# Designing a minibinder against lactoylglutathione lyase

A proline sits in a surface loop of lactoylglutathione lyase from Gammaproteobacteria, with glutamates on either side of it along the chain. This loop and a neighboring helix form most of the site for an 85-residue helical minibinder. All structures and binding effects described here are computed, and none has been measured.

Target sequence: MPPTRIHHINFVVRDLEEAMTRFEQALGVAPFEVIEHRPRGAQVARTRIGESWIVLVSPYDPESVPGRHLARHGEGFFLLSIGYDDIVKQLERLEASGVQVTDHKPRDGVLDWRVADFGEIHGVNLQFADDDN

Starting binder: MSPEDRERYARLIVEYARAYAEAREGDPAALERVIQLRIELREALGPRISRALQSEGFLRRFEAALRDPDGADAEVYRYALEALQ

Co-folded model of the target and the binder:
Amino acid sequence: MPPTRIHHINFVVRDLEEAMTRFEQALGVAPFEVIEHRPRGAQVARTRIGESWIVLVSPYDPESVPGRHLARHGEGFFLLSIGYDDIVKQLERLEASGVQVTDHKPRDGVLDWRVADFGEIHGVNLQFADDDN
Amino acid sequence: MSPEDRERYARLIVEYARAYAEAREGDPAALERVIQLRIELREALGPRISRALQSEGFLRRFEAALRDPDGADAEVYRYALEALQ
């Protein structure tokens, strides 16, 4: 099953509103929206560029995944999420091939996104997202 | 917060939400106003309240009210005053 697109890119930031402002000023993107339906442990905002989303993640729980990332790596690139028509089928394909994955089944992401973490490839945190187009 | 300040900030929230809607339609001048008002609202109301007012849920409700030609600003203003309690 081929991927559909780059679904979203997440960056970890310390101050959400400051980062929203700086990205908006630098890129001229549509203003970020702060997301209410999100994983616990971080404040999240997103904006759309073309078919893809830019996501800012500002952790307030240092034990969360993004909080640990912030502590180890500082601000910056966090993960790349690749869209598929059906991430269950993508996970099944990897399992049949003996490929290890972090998430064996989809979970809720921000808002109405369904995602599954693959893990790390050459230092890149990869995730799958249901692209139900 | 005084009643005058509450009303003043409620009006700024309406102005922010209107600029936000215009910026989402691609207006670069509206984006500059969104940024300026975000800074002002954060200074006046603190980061927690300012962030809540920028949430997708609040802005979506406001956008819906703005599309109502008979009552948009008054309804959004009243909603903003409730949020400032």

In the starting complex, the binder's Y20, A23, R24 and L31 gather around that proline, the target's P31. The binder's R38 and R42 reach acidic residues in and beside the target helix, while its positions 54 to 56 run along the loop near the target's V34.

Each mutant is compared with the parent sequence, meaning the best design so far. Changes are always made in the binder.

## R to E at position 38

For R to E at position 38, the model expects binding to fall sharply. The binder's R38, on helix 2, hydrogen-bonds to the target's T21 and forms a salt bridge with its E24. The mutant has no reliable docked structure, plausibly because reversing the charge turns attraction into repulsion.

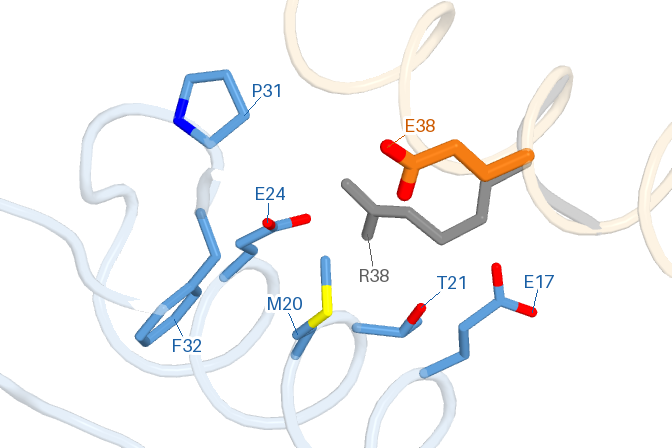
R to E at 38, overlaid on the parent's pose near the target's T21 and E24, with the old side chain gray, the new one orange and target residues blue. The close-ups each come from a single predicted structure, whose polar contacts are dashed; a bond that most other predictions lack is treated as absent in the text.

## L to F at position 31

If L at position 31 became F, binding would probably be severely compromised. This helix 2 leucine rests against the target's E24, G28 and P31. With phenylalanine the binder cannot be placed with confidence, which suggests that a rigid ring fits this spot poorly.

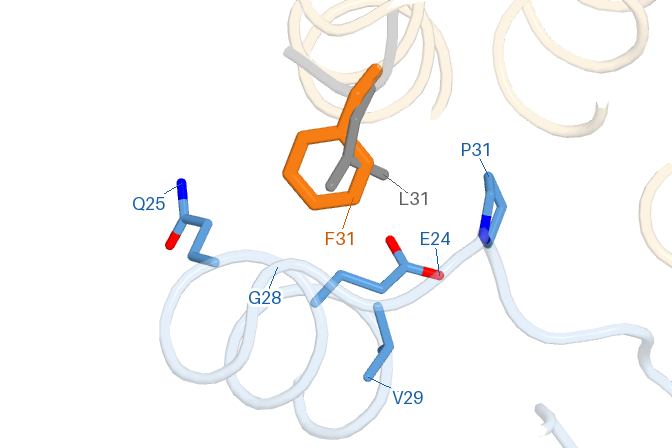
L to F at 31, with the target's E24, G28 and P31.

## V to L at position 34

Changing the binder's V to L at position 34 leaves predicted affinity about as it is. Valine only grazes the target's P31, whereas the longer leucine settles against it. Meanwhile, the binder's E56 loses touch with the target's L111. An added contact need not bring a net gain, and the parent sequence stays.

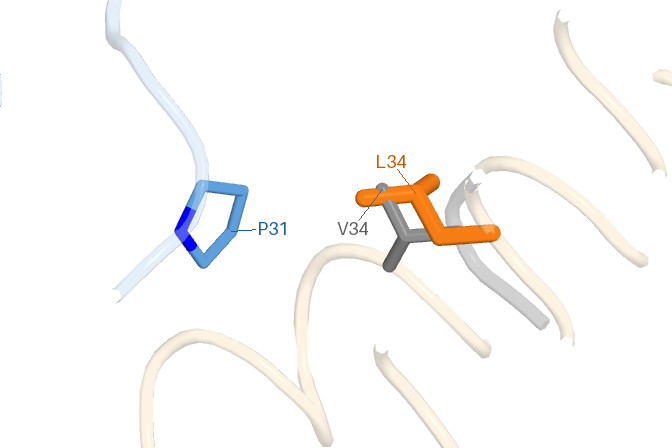
V to L at the binder's position 34, with the target's P31.

## L to F at position 31, P to L at 47, R to G at 51

With L to F at 31, P to L at 47 and R to G at 51, the binder is predicted to bind far less readily. In the parent sequence, P47 brushes the target's E17, while R51 hydrogen-bonds to it through the backbone and leans on the target's Q43. No dependable complex emerges. F31 alone already gives a large predicted loss, so we learn little about the other changes.

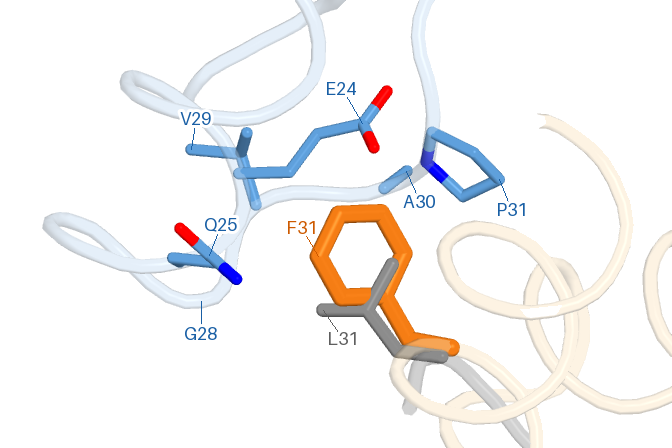
L to F at 31 from this mutant, overlaid on the parent's pose near the target's E24, G28 and P31.

## R to K at position 24, L to I at 31, R to K at 42

For R to K at 24, L to I at 31 and R to K at 42, the model expects binding to fall. The binder's R24 lies against the target's P31 and pairs with its E33, while R42 bridges to the target's D15 and E17. Each change preserves charge or hydrophobicity but alters shape. The mutant's placement is uncertain, and the blame cannot be divided.

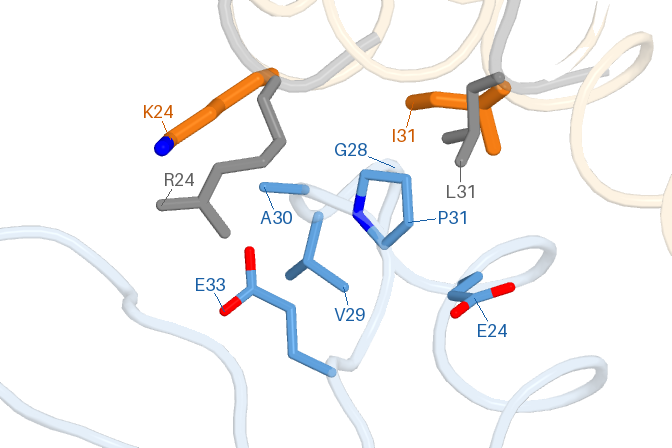
L to I at 31 and R to K at 24, with the target's E24, P31 and E33.

## E to A at position 56

If E at position 56 became A, binding would probably be little affected. Alanine, on helix 4, gives up contact with the target's I35 and L111, but still touches its E33 and keeps the backbone hydrogen bond to its V34. The binder's R60 also gains a salt bridge to the target's E33. The long side chain appears dispensable, though the parent sequence is retained.

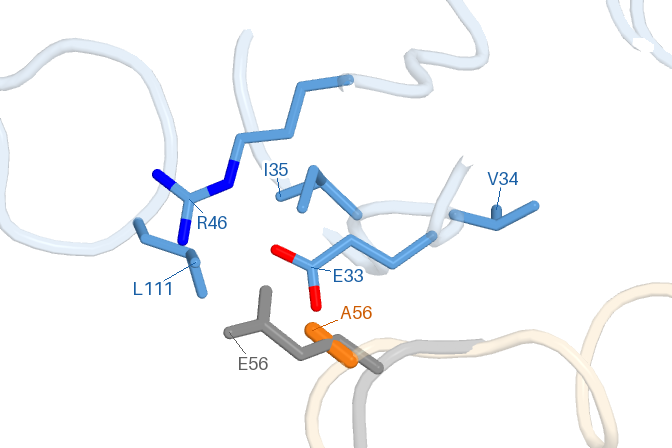
E to A at 56, with the target's E33, V34, I35 and L111.

## R to V at position 38

Changing R to V at position 38 weakens predicted affinity, and no trustworthy pose is found. Valine is short and nonpolar, so it cannot reproduce arginine's bonds to the target's T21 and E24. Removing the positive side chain seems costly even without introducing a negative one.

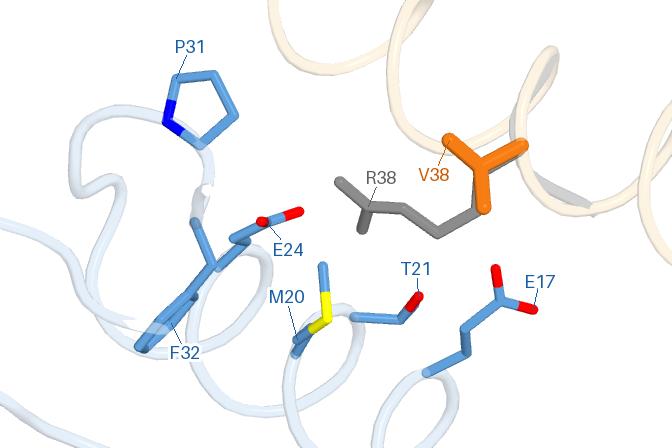
R to V at 38, overlaid on the parent's pose near the target's T21 and E24.

## R to T at position 38

With R to T at position 38, the binder is predicted to bind much less readily, again without a well-defined complex. Threonine can hydrogen-bond, but it lacks arginine's reach and its charge for the target's E24. The contacts do not explain why it fares worse than valine.

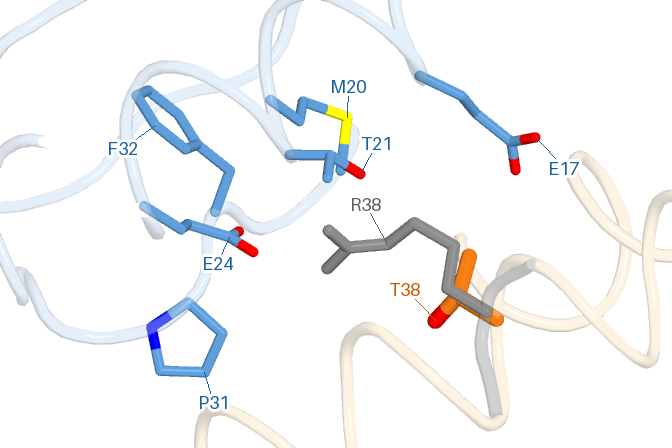
R to T at 38, overlaid on the parent's pose near the target's T21 and E24.

## A to Y at position 23

For A to Y at position 23, the model expects binding to drop steeply. The helix 1 alanine sits directly against the target's P31, and with tyrosine the docking becomes unreliable. A small residue at an interface may mark a close approach with no room for anything bulky.

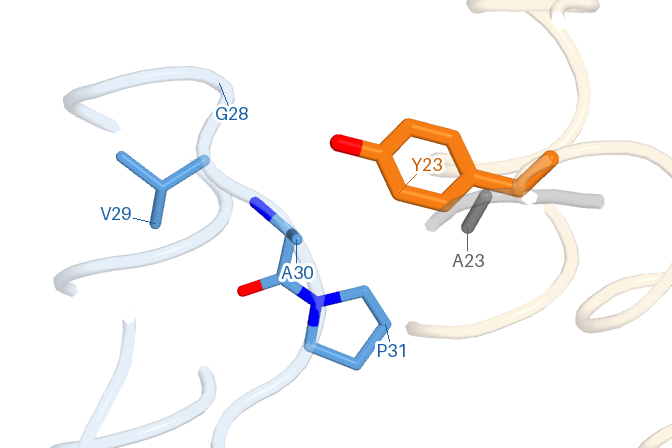
A to Y at 23, with the target's G28 through P31.

## Q to F at position 54

If Q at position 54 became F, binding would probably be much the same. Glutamine, on helix 3, hydrogen-bonds to the target's E17 and, backbone to backbone, to its V34. Phenylalanine merely skims that valine. However, the binder's R51 and R60 gain salt bridges to the target's E17 and E33, respectively, which may compensate. The change is not kept.

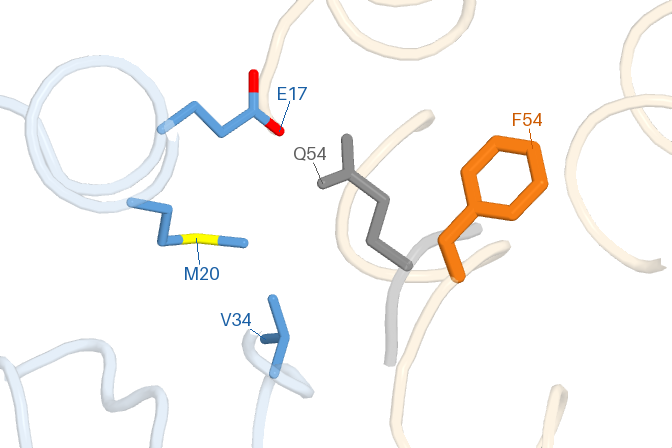
Q to F at 54, with the target's E17, M20 and V34.

## L to N at position 31

Changing L to N at position 31 greatly weakens predicted affinity and leaves the binding pose unresolved. Asparagine is roughly leucine's shape but polar. Together with the phenylalanine result, this suggests that the patch by the target's G28 and P31 needs both the right size and a nonpolar surface.

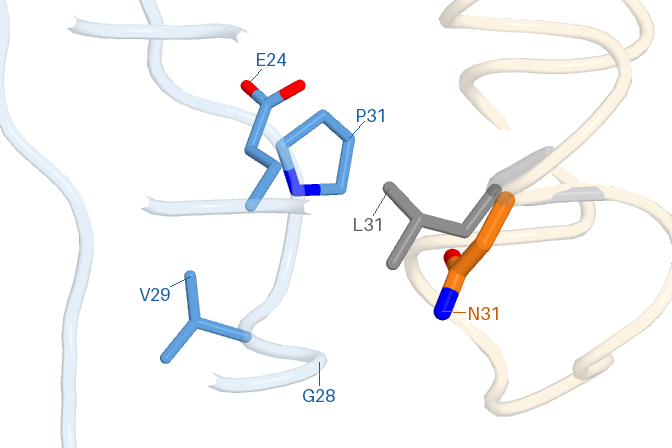
L to N at 31, overlaid on the parent's pose near the target's E24, G28 and P31.

## L to R at position 31, P to D at 47, R to F at 60

With L to R at 31, P to D at 47 and R to F at 60, the binder is predicted to bind far less readily. The changes remove the leucine, put an acid near the target's E17, and eliminate a positive charge close to the target's R46. No credible complex results. Losing the leucine could suffice, but the effects are not separated.

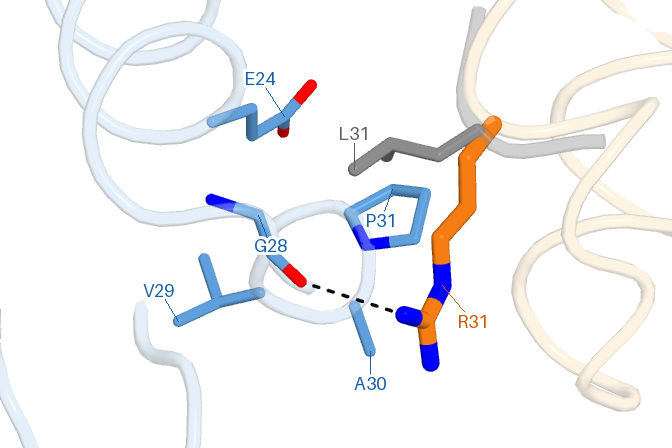
L to R at 31, with the target's E24, G28 and P31.

## R to I at position 51

For R to I at position 51, the model expects binding to rise substantially. Arginine, on helix 3, touches the target's Q43 and offers its E17 a backbone hydrogen bond. Isoleucine loses that bond but nestles against the target's E17, V34 and Q43. Even beside a glutamate, a compact hydrophobic group can suit better than a positive charge, probably here by covering the valine. This mutant becomes the parent sequence.

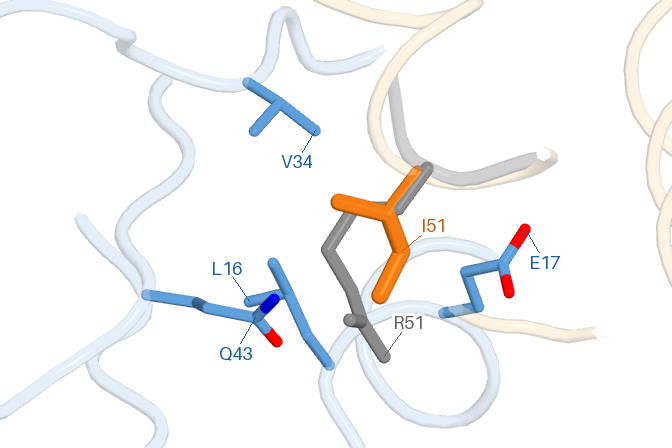
R to I at 51, with the target's L16, E17, V34 and Q43.

## L to H at position 31

If L at position 31 became H, binding would probably be badly compromised. Histidine hydrogen-bonds to the target's E24 and touches its A30 and P31, but loses its G28. The binder's Y20 and R24 gain hydrogen bonds to the target backbone, while its E56 leaves the target's I35. These contacts do not readily explain so large a loss, though the cost of burying a polar ring may contribute.

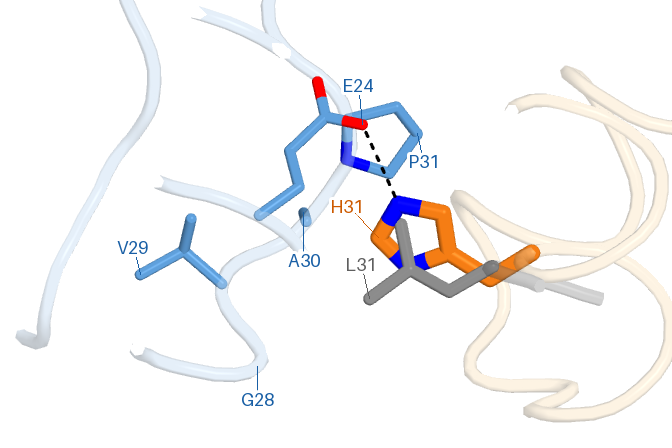
L to H at 31, with the target's E24, G28, A30 and P31.

## R to K at position 42

Changing R to K at position 42 weakens predicted affinity. Arginine, on helix 2, forms salt bridges with the target's D15 and E17, whereas lysine hardly reaches either. The binder's I51 also loses the target's Q43. Since the charge is unchanged, arginine's length and broad guanidinium group are the likely advantage.

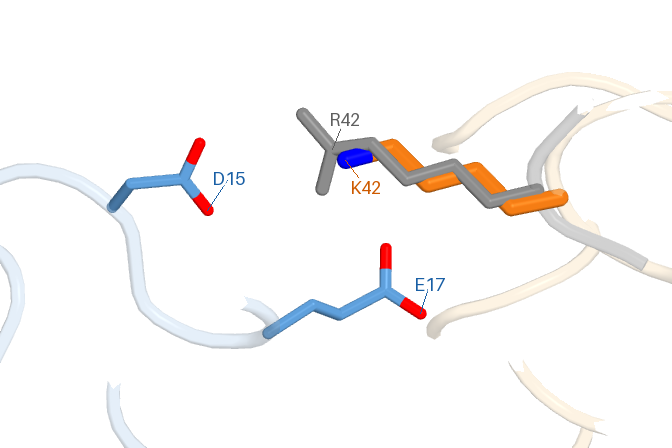
R to K at 42, with the target's D15 and E17.

## S to T at position 55, E to D at 56, Y to I at 79

With S to T at 55, E to D at 56 and Y to I at 79, the binder is predicted to bind more readily. Threonine, in a binder loop, loses serine's hydrogen bond to the target's E36 but lies against both that residue and the target's V34. Aspartate releases the target's E33 and L111, keeps its V34 and I35, and adds a hydrogen bond to its E36 backbone, despite the nearby like charge. Position 79 makes no lasting target contact either way. No single change can take the credit, and all three enter the parent sequence.

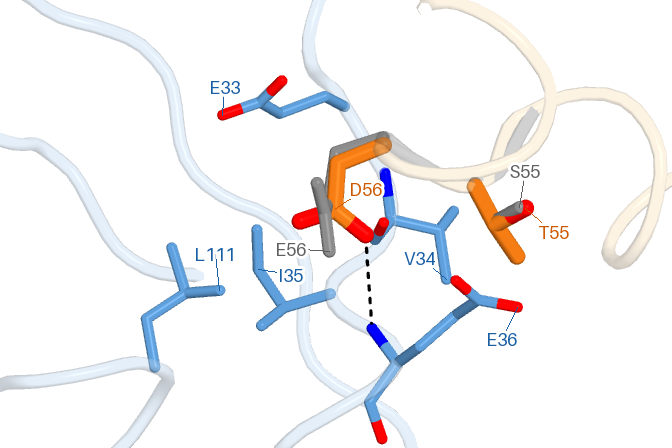
E to D at 56 and S to T at 55, with the target's E33 through E36 and L111.

## Y to F at position 20, R to Q at 38, D to E at 56

For Y to F at 20, R to Q at 38 and D to E at 56, the model expects binding to fall sharply, and it cannot settle on a pose. In the parent sequence, Y20 hydrogen-bonds to the target's P31 backbone, R38 pairs with the target's E24, and D56 bonds to the target's E36 backbone. All are put at risk. Earlier mutants make position 38 the leading suspect, without proving it responsible.

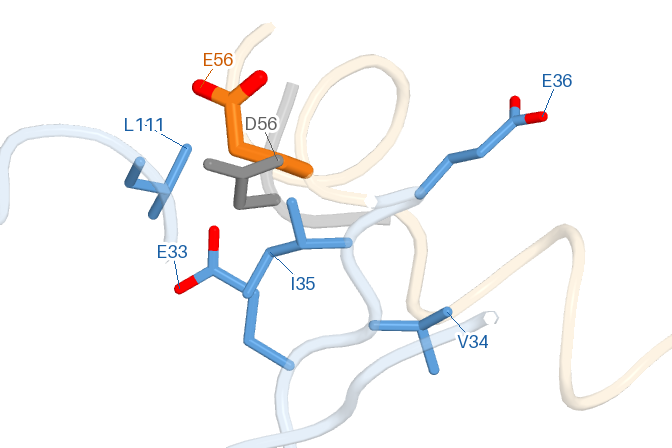
D to E at 56, with the target's E33 through E36 and L111.

## Y to F at position 16

If Y at position 16 became F, binding would probably be improved. Neither residue makes persistent contact with the target, but the binder's R24 regains the salt bridge to the target's E33 seen in the starting complex. Removing the hydroxyl may subtly adjust helix 1, though the contacts do not establish a mechanism. The change is carried forward.

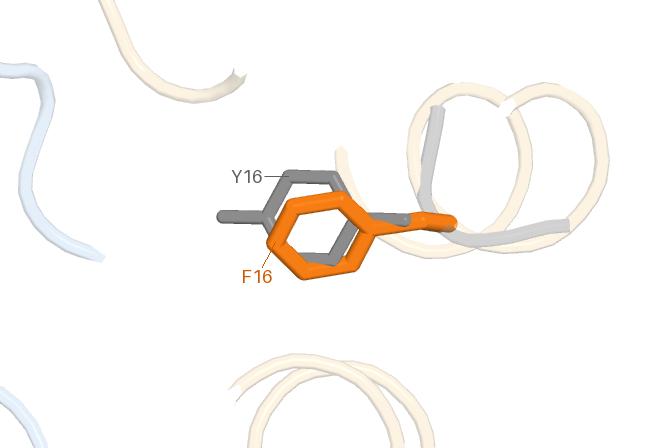
Y to F at 16, with no target residue close enough to draw.

## R to K at position 42, P to A at 47, S to G at 50

Changing R to K at 42, P to A at 47 and S to G at 50 greatly weakens predicted affinity. Lysine keeps the salt bridge to the target's E17 but loses its D15. Glycine lacks serine's hydrogen bond to E17, and alanine, like proline, only brushes that glutamate. Elsewhere, the binder's Y20 gains a hydrogen bond to the target's P31 backbone, while its R24 loses the bridge to the target's E33. The predicted loss exceeds that seen earlier for lysine alone, hinting that the other changes add to it.

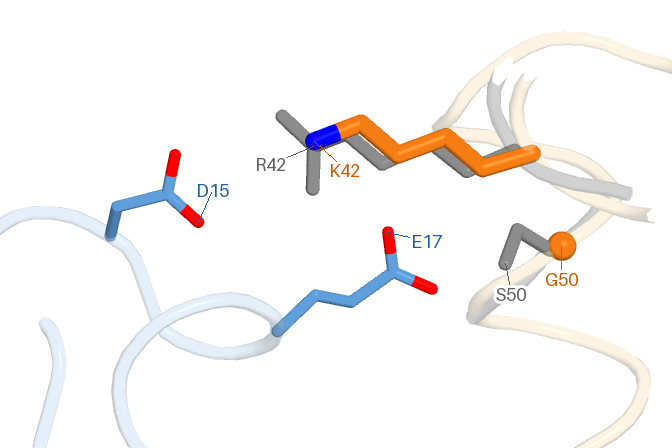
R to K at 42 and S to G at 50, with the target's D15 and E17.

## The resulting design

The best design carries Y to F at 16, R to I at 51, S to T at 55, E to D at 56 and Y to I at 79. It is predicted to bind far better than the starting binder, with a confidently modelled interface.

Final sequence: MSPEDRERYARLIVEFARAYAEAREGDPAALERVIQLRIELREALGPRISIALQTDGFLRRFEAALRDPDGADAEVYRIALEALQ

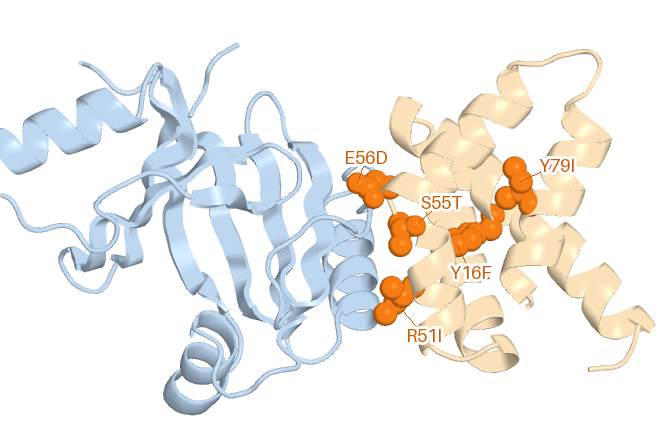
The whole final complex, with the target pale blue, the binder pale orange and side chains that differ from the start as orange spheres.

## What this target wants from a binder

Around the target's P31, the predictions favor a close nonpolar fit: leucine at binder position 31 and small alanine at 23, alongside Y20 and R24. Rings or polar residues at 31, and bulk at 23, are best avoided.

At the acidic helix, they favor arginine at binder position 38, facing the target's T21 and E24, and at 42, spanning its D15 and E17. Short or acidic residues at 38 are disfavored, as is lysine at 42. The binder's S50 supplies a further hydrogen bond to the target's E17, and its R24 and R60 pair with the target's E33.

Near the target's V34, they favor hydrophobic isoleucine over arginine at binder position 51. Positions 54 and 56 are more tolerant, with T55 and D56 supported as part of a combined change. Away from the interface, phenylalanine at 16 is preferred to tyrosine. Throughout, the predictions favor matching shape as well as charge.